Scientist: The target is a bacteriocin immunity protein from Streptococcus: MKYDEKVVDKIINFILNPEITPEERKIFIQYKEVFTQRPDRELQNIMGLAEELRQLAVSNIHIGISLSPEVGKFYKEISTVGEFERNLGRGLISFGIGGS

The starting binder is: SEIEKEIKELEKILKKLEEIKKEVKKKEPKKDPKEYGEKLRKYFKKPPISESKPGKVLLQIADEEYENRGELFEGLETMISVVEVEIERLRREL

This is the structural model for those sequences.
């Protein structure tokens, strides 16, 4: 609930931000609709948004540009959420495992 | 309130965008896509719209060169989405 509201608020702020690229704005408009249609799939929606931003960043390498600074910061934040959840699911923290 | 006044101004912009979208869908639109693009750019360049964040975004979208009706229609839908998102943001502050 609280987490979902923060992500949607950030998406809205990006849509209204004149400093992001048209390609970035399109992704945020798409994902605002995704969050509206399936608010019950918050983590899946965040991971999907992160994947779209990752794919855009990869595409941009070929034309010599990068994600907008604030979008890149946001991408890192939402990518860390997915990684933290996977590590908890493996129990890696509780064993202090140094290996696989 | 000032927020309600801002919402009403955005609703006027939304109505204008919807009217242009309807015209673009007709078999014989009155203007070609480039002329609608010019009309929109002139509209969004006027104060106070031009000085607002949503107005700057709308101008950025309208500043693209529309070669055909499909491009103009997509631009209009993006502009409408931006206006609707700003209205929603403002309504949450009421």
């Amino acid at each position: 609930m609280k987490y979902d509201e923060k992500v949607v608020d950030k998406i809205i702020n990006f849509i209204l931000n004149p400093e992001i690229t048209p390609e970035e704005r399109k992704i945020f408009i798409q994902y605002k609709e995704v969050f509206t249609q399936r608010p019950d799939r918050e983590l899946q929606n965040i991971m999907g948004l992160a994947e779209e931003l990752r794919q855009l960043a990869v595409s941009n390498i070929h034309i010599g540009i990068s994600l907008s600074p604030e979008v890149g910061k946001f991408y890192k934040e939402i990518s860390t959420v997915g990684e933290f959840e996977r590590n908890l699911g493996r129990g890696l923290i509780s064993f202090g495992i140094g290996g696989s | 309130s000032e927020i309600e006044k801002e919402i009403k101004e955005l609703e006027k912009i939304l109505k204008k965008l919807e009217e242009i979208k309807k015209e673009v869908k007709k078999k014989e639109p009155k203007k070609d896509p480039k002329e609608y693009g010019e009309k929109l750019r002139k509209y969004f360049k006027k104060p106070p719209i031009s000085e607002s964040k949503p107005g700057k975004v709308l101008l950025q979208i309208a500043d693209e060169e529309y070669e055909n009706r499909g491009e103009l229609f997509e631009g209009l839908e993006t502009m409408i989405s931006v206006v609707e998102v700003e209205i929603e943001r403002l309504r949450r502050e009421l």

All structures and effects on binding here are computed predictions, not measurements.

The first trial is T78W/R92F. Binder T78 grazes target I29, and binder R92 forms a salt bridge with target D9. What happens?

Colleague: The pair ranks lower than the start. W78 lies against target P22 and K26, while F92 has no lasting contact. Losing the charge pair may outweigh the added packing, though either change could be responsible.

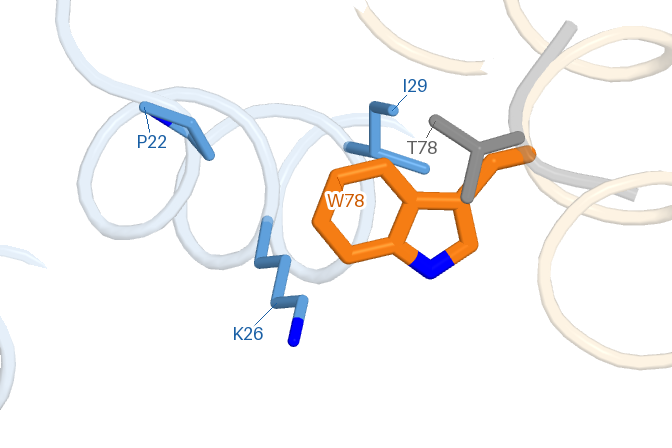
T78W, with the old side chain gray, the new one orange, and target P22, K26 and I29 blue. Dashes in these pictures mark polar contacts in a single prediction; the description keeps to bonds found in a majority of the models.

Scientist: What about K25E/E64Q? Binder K25, in helix 1, has no steady partner, and E64, in a loop, brushes target P22.

Colleague: It ranks about level, so the start remains the running best. E25 makes no contact either, and Q64 keeps the light touch, suggesting these charges matter little.

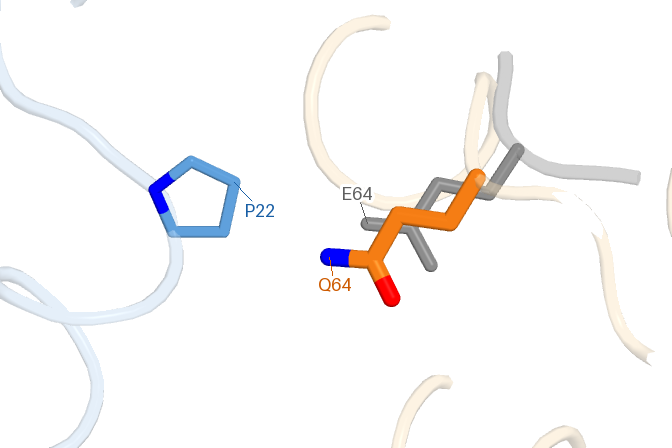
E64Q beside target P22.

Scientist: And Q60D/R89D? Q60, in binder helix 3, hydrogen-bonds to target R25 and the P18 backbone. R89, in helix 4, rests on target I12.

Colleague: The modelled interaction gets much weaker. D60 forms a salt bridge with target R25 but loses the backbone bond, and D89 still meets I12. Aspartate is short and a poor helix former, and at 89 it might repel target D9.

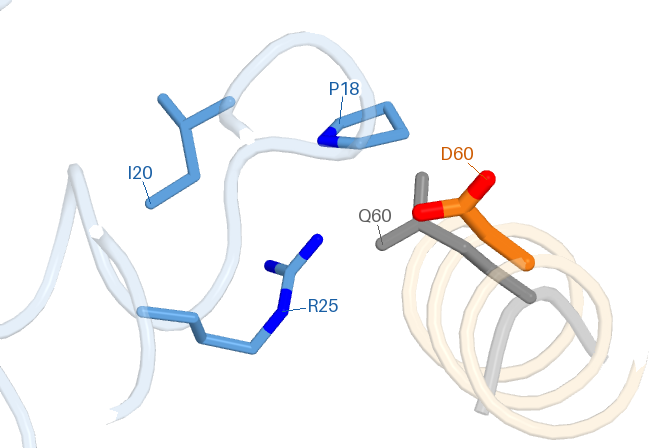
Q60D with target P18, I20 and R25.

Scientist: D32K/Q60S replaces that same hydrogen-bonding glutamine, plus a binder loop residue with no regular contact.

Colleague: The ranking hardly moves. Neither new residue engages the target, so Q60's hydrogen bonds appear dispensable.

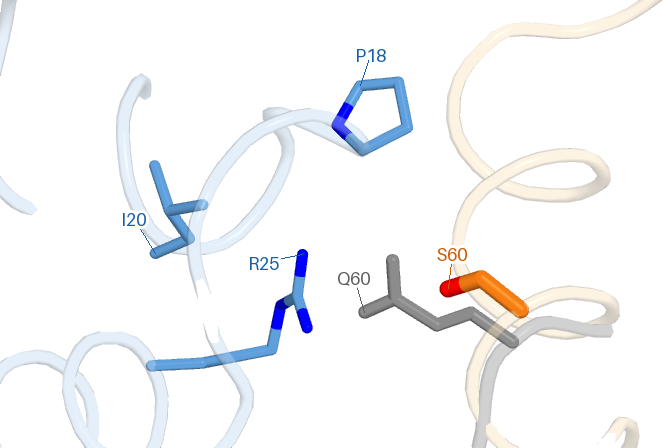
Q60S with target P18, I20 and R25.

Scientist: How does E86R do? Binder E86 only skims target L16.

Colleague: It performs about the same in silico. R86 reaches target I12 and L16 and hydrogen-bonds to N13. The binder shifts and gains other contacts, but its V85 leaves target I15 and L16, and its E88 loses a salt bridge to target K32. Gains and losses plausibly cancel.

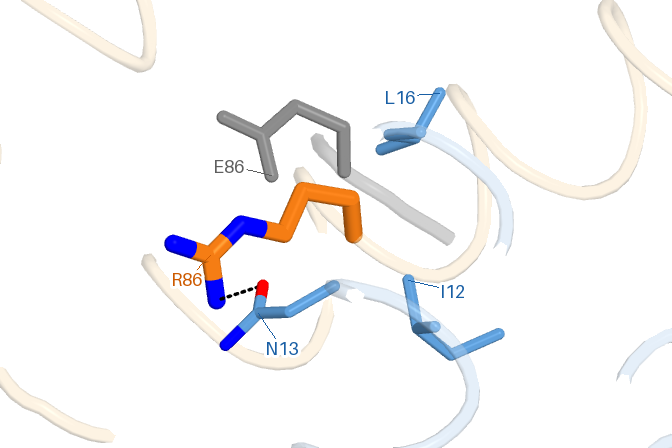
E86R near target I12, N13 and L16, with the old binder laid onto the new pose.

Scientist: E86T/E88Q alters both the light contact with target L16 and the bridge to K32.

Colleague: Predicted binding is essentially unchanged. T86 still skims L16, Q88 hydrogen-bonds to K32, and binder R89 adds hydrogen bonds to target N13 and the D9 backbone. These may compensate for the lost bridge.

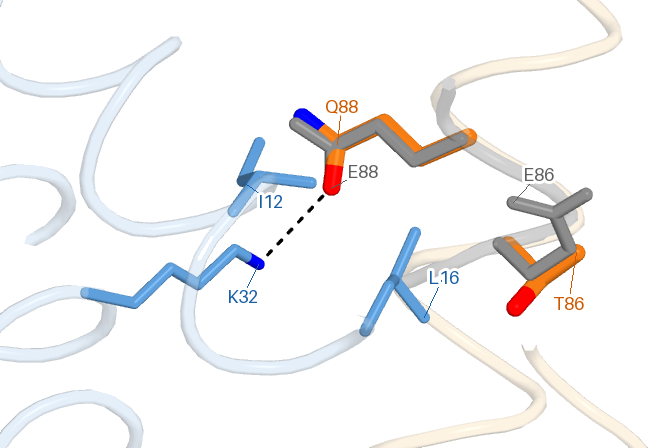
E86T/E88Q with target I12, L16 and K32.

Scientist: Next is K53P/V57E. K53, in a binder loop, grazes target L16, while V57, in helix 3, nestles against target L16, P18 and R25.

Colleague: This underperforms badly in silico, and the binder cannot be placed reliably. A charge against the nonpolar L16 and P18 could be costly, but this trial alone cannot separate the changes.

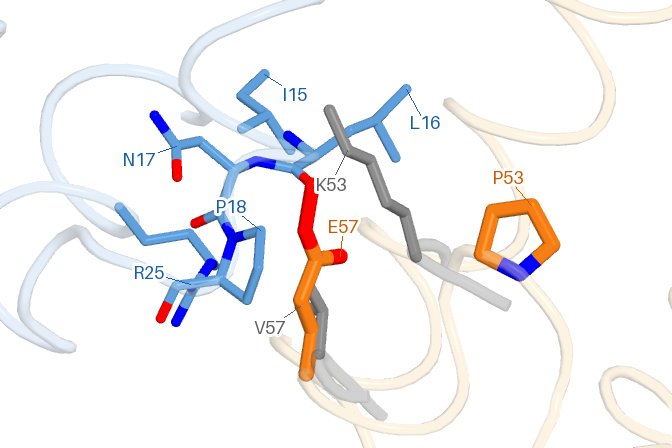
K53P/V57E with target I15, L16, N17, P18 and R25.

Scientist: And E74Q, where the binder's glutamate just reaches target K26?

Colleague: It ranks alongside the running best. Q74 loses that faint contact, which probably contributes little.

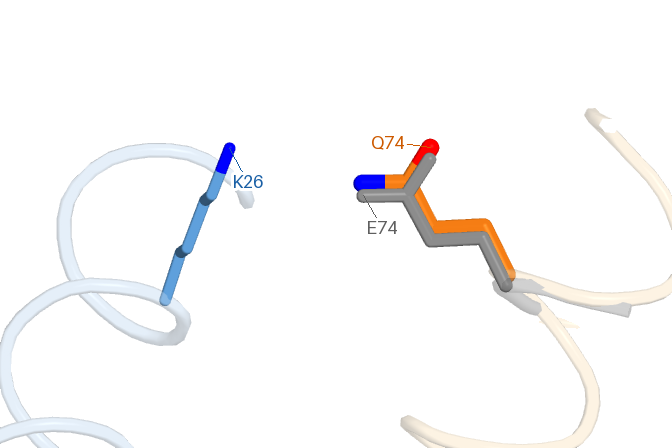
E74Q beside target K26.

Scientist: E88W/R89W replaces the bridge to target K32 and the arginine lying on target I12. How does it fare?

Colleague: It is expected to be a far weaker binder. W88 contacts target I12 and K32, and W89 contacts D9 and I12. Bulky rings may be poor substitutes for flexible, charged side chains beside these target charges.

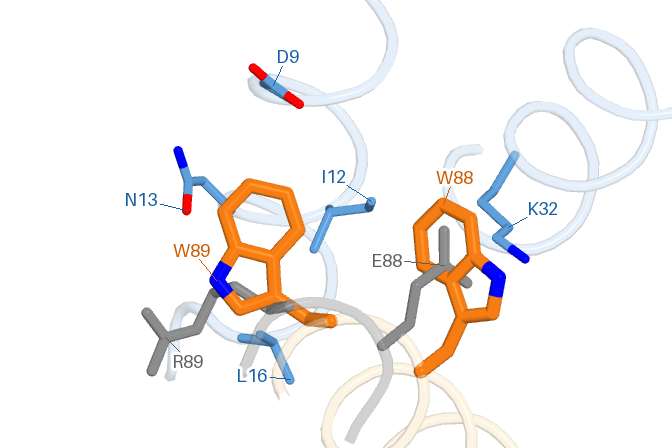
E88W/R89W with target D9, I12, N13, L16 and K32.

Scientist: What does R89P alone do at that contact with target I12?

Colleague: It ranks far lower, with no dependable placement of the binder. Proline lacks the backbone hydrogen needed for helical bonding, so it probably disrupts helix 4.

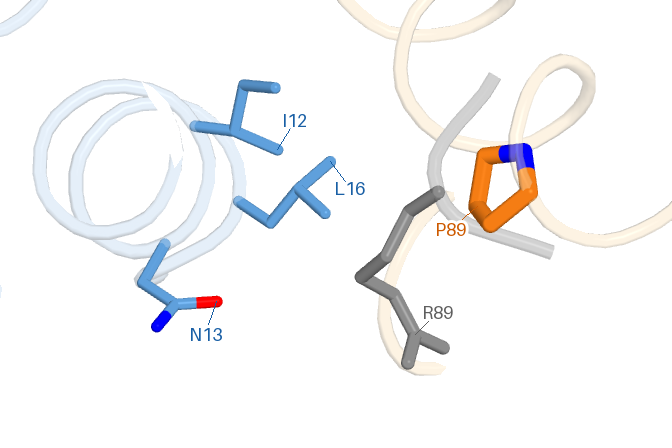
R89P with target I12, N13 and L16.

Scientist: And K53P alone, replacing the loop lysine that grazes target L16?

Colleague: It outperforms the start in silico and becomes the running best. P53 still only grazes L16, while binder Q60 settles against target P18 and loses its bond to R25. Those contacts hardly explain the gain, though proline may stiffen the loop helpfully. The result also points to V57E as the problem in the earlier pair.

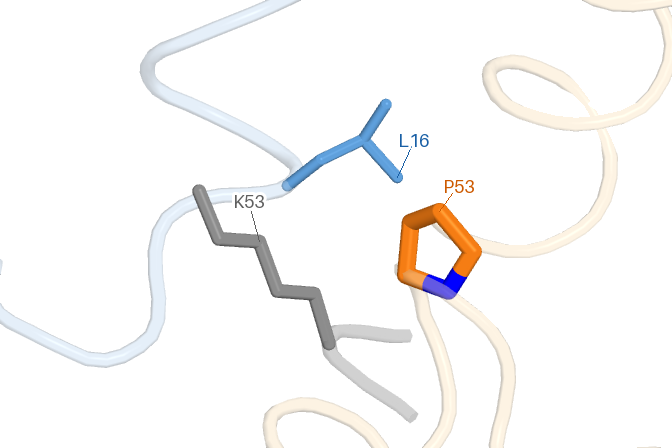
K53P beside target L16.

Scientist: With P53 carried forward, what about V82A? Binder V82 lightly touches target I15, L16 and R25.

Colleague: The change is predicted to diminish binding sharply, and no trustworthy arrangement emerges. Despite its light contacts, valine may fill space or support the binder's helices in a way the smaller alanine cannot.

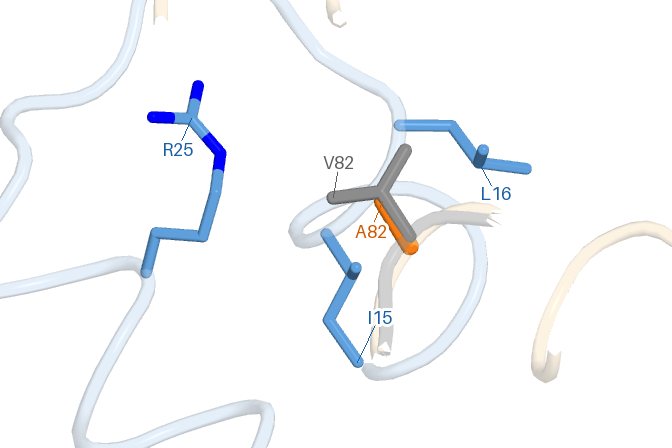
V82A near target I15, L16 and R25, with the variant laid onto the earlier design's pose.

Scientist: How about R89M? In the running best, R89 only brushes target L16.

Colleague: The modelled interaction gets weaker, although M89 sits more fully against L16. Methionine is also long and flexible, so arginine's charged, hydrogen-bonding tip seems to matter.

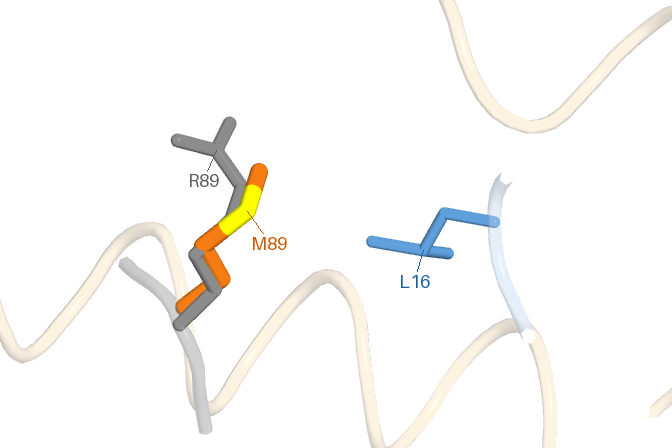
R89M beside target L16.

Scientist: S81W/R89F changes that arginine again, along with the helix 4 serine resting on target I29.

Colleague: That ranks far below the running best. W81 meets target I12, I15 and K32, and F89 meets L16. The binder shifts, gaining contacts with target R25 and K26, while its V85 loses I12 and I15. Tryptophan may crowd out the valine, though losing arginine could also contribute.

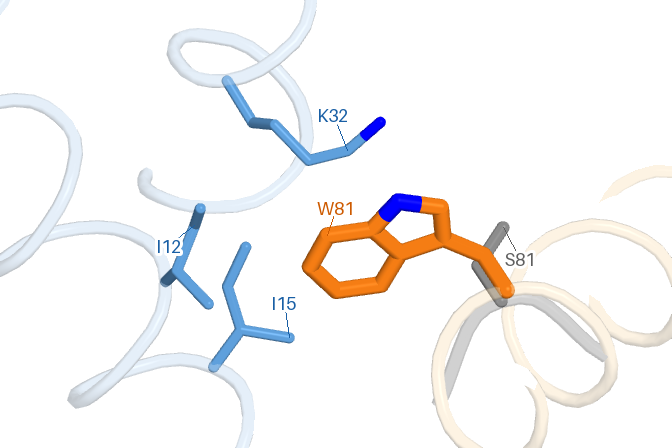
S81W near target I12, I15 and K32, with the old binder laid onto the new pose.

Scientist: What of T78M, at the threonine that grazes target I29?

Colleague: Predicted binding holds about steady, so the change is not kept. M78 lies against target R25 and K26, but extra contact there apparently adds little.

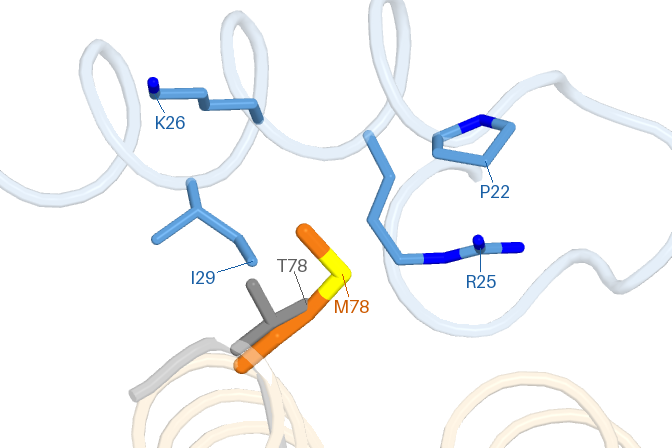
T78M with target P22, R25, K26 and I29.

Scientist: And E64Q/V85T? Binder E64 now has no stable contact, while V85 sits against target I12, I15 and L16.

Colleague: The pair is predicted to boost binding and becomes the running best. Q64 has no steady partner, while T85 keeps valine's contacts and adds target K32. Threonine has valine's branched shape with a hydroxyl, which may suit a nonpolar patch bordered by lysine. The level result for K25E/E64Q hints that T85 matters more, but no trial isolates it.

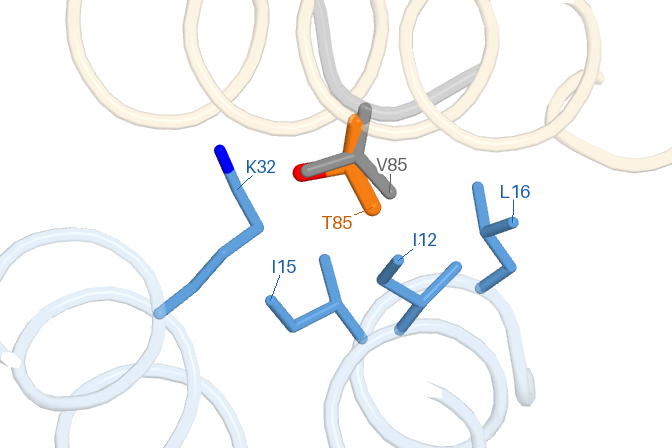
V85T with target I12, I15, L16 and K32.

Scientist: Which design ranks highest overall?

Colleague: The one carrying K53P/E64Q/V85T, which ranks above the start and has a confidently predicted interface: SEIEKEIKELEKILKKLEEIKKEVKKKEPKKDPKEYGEKLRKYFKKPPISESPPGKVLLQIADQEYENRGELFEGLETMISVVETEIERLRREL

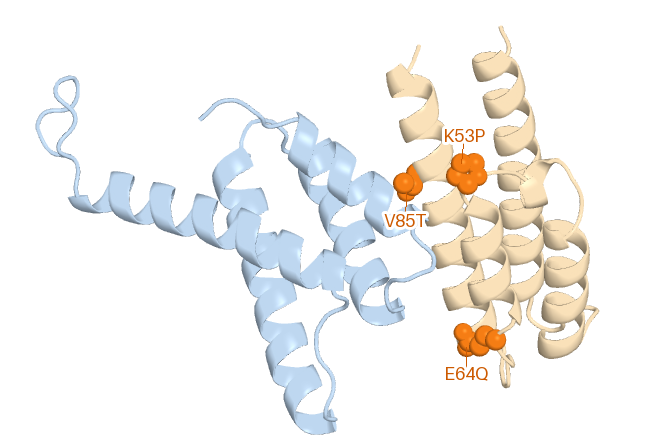
The final complex, with the target pale blue, the binder pale orange, and the side chains changed by K53P/E64Q/V85T as orange spheres.

Scientist: So what does this target want from a binder?

Colleague: The predictions favor compact, branched side chains on binder helices 3 and 4 against its largely nonpolar surface. V57 covers target L16, P18 and R25, and T85 covers I12, I15, L16 and K32. Binder V82 is worth keeping despite its light touch, and the small S81 fits against target I29.

Around that center, they favor long, charged binder residues: E88 pairing with target K32, R92 with D9, and R89 lying across I12 and L16. Proline suits loop position 53. Binder Q60 bonds to the target P18 backbone, but serine appears tolerated there, as does glutamine at 88.

They disfavor a negative charge at 57, shrinking 82 to alanine, and replacing R89, especially with proline. Every variant adding aromatic rings to helix 4 also ranks lower, although each removes an arginine too. Added contact alone is a poor guide to stronger predicted binding on this target.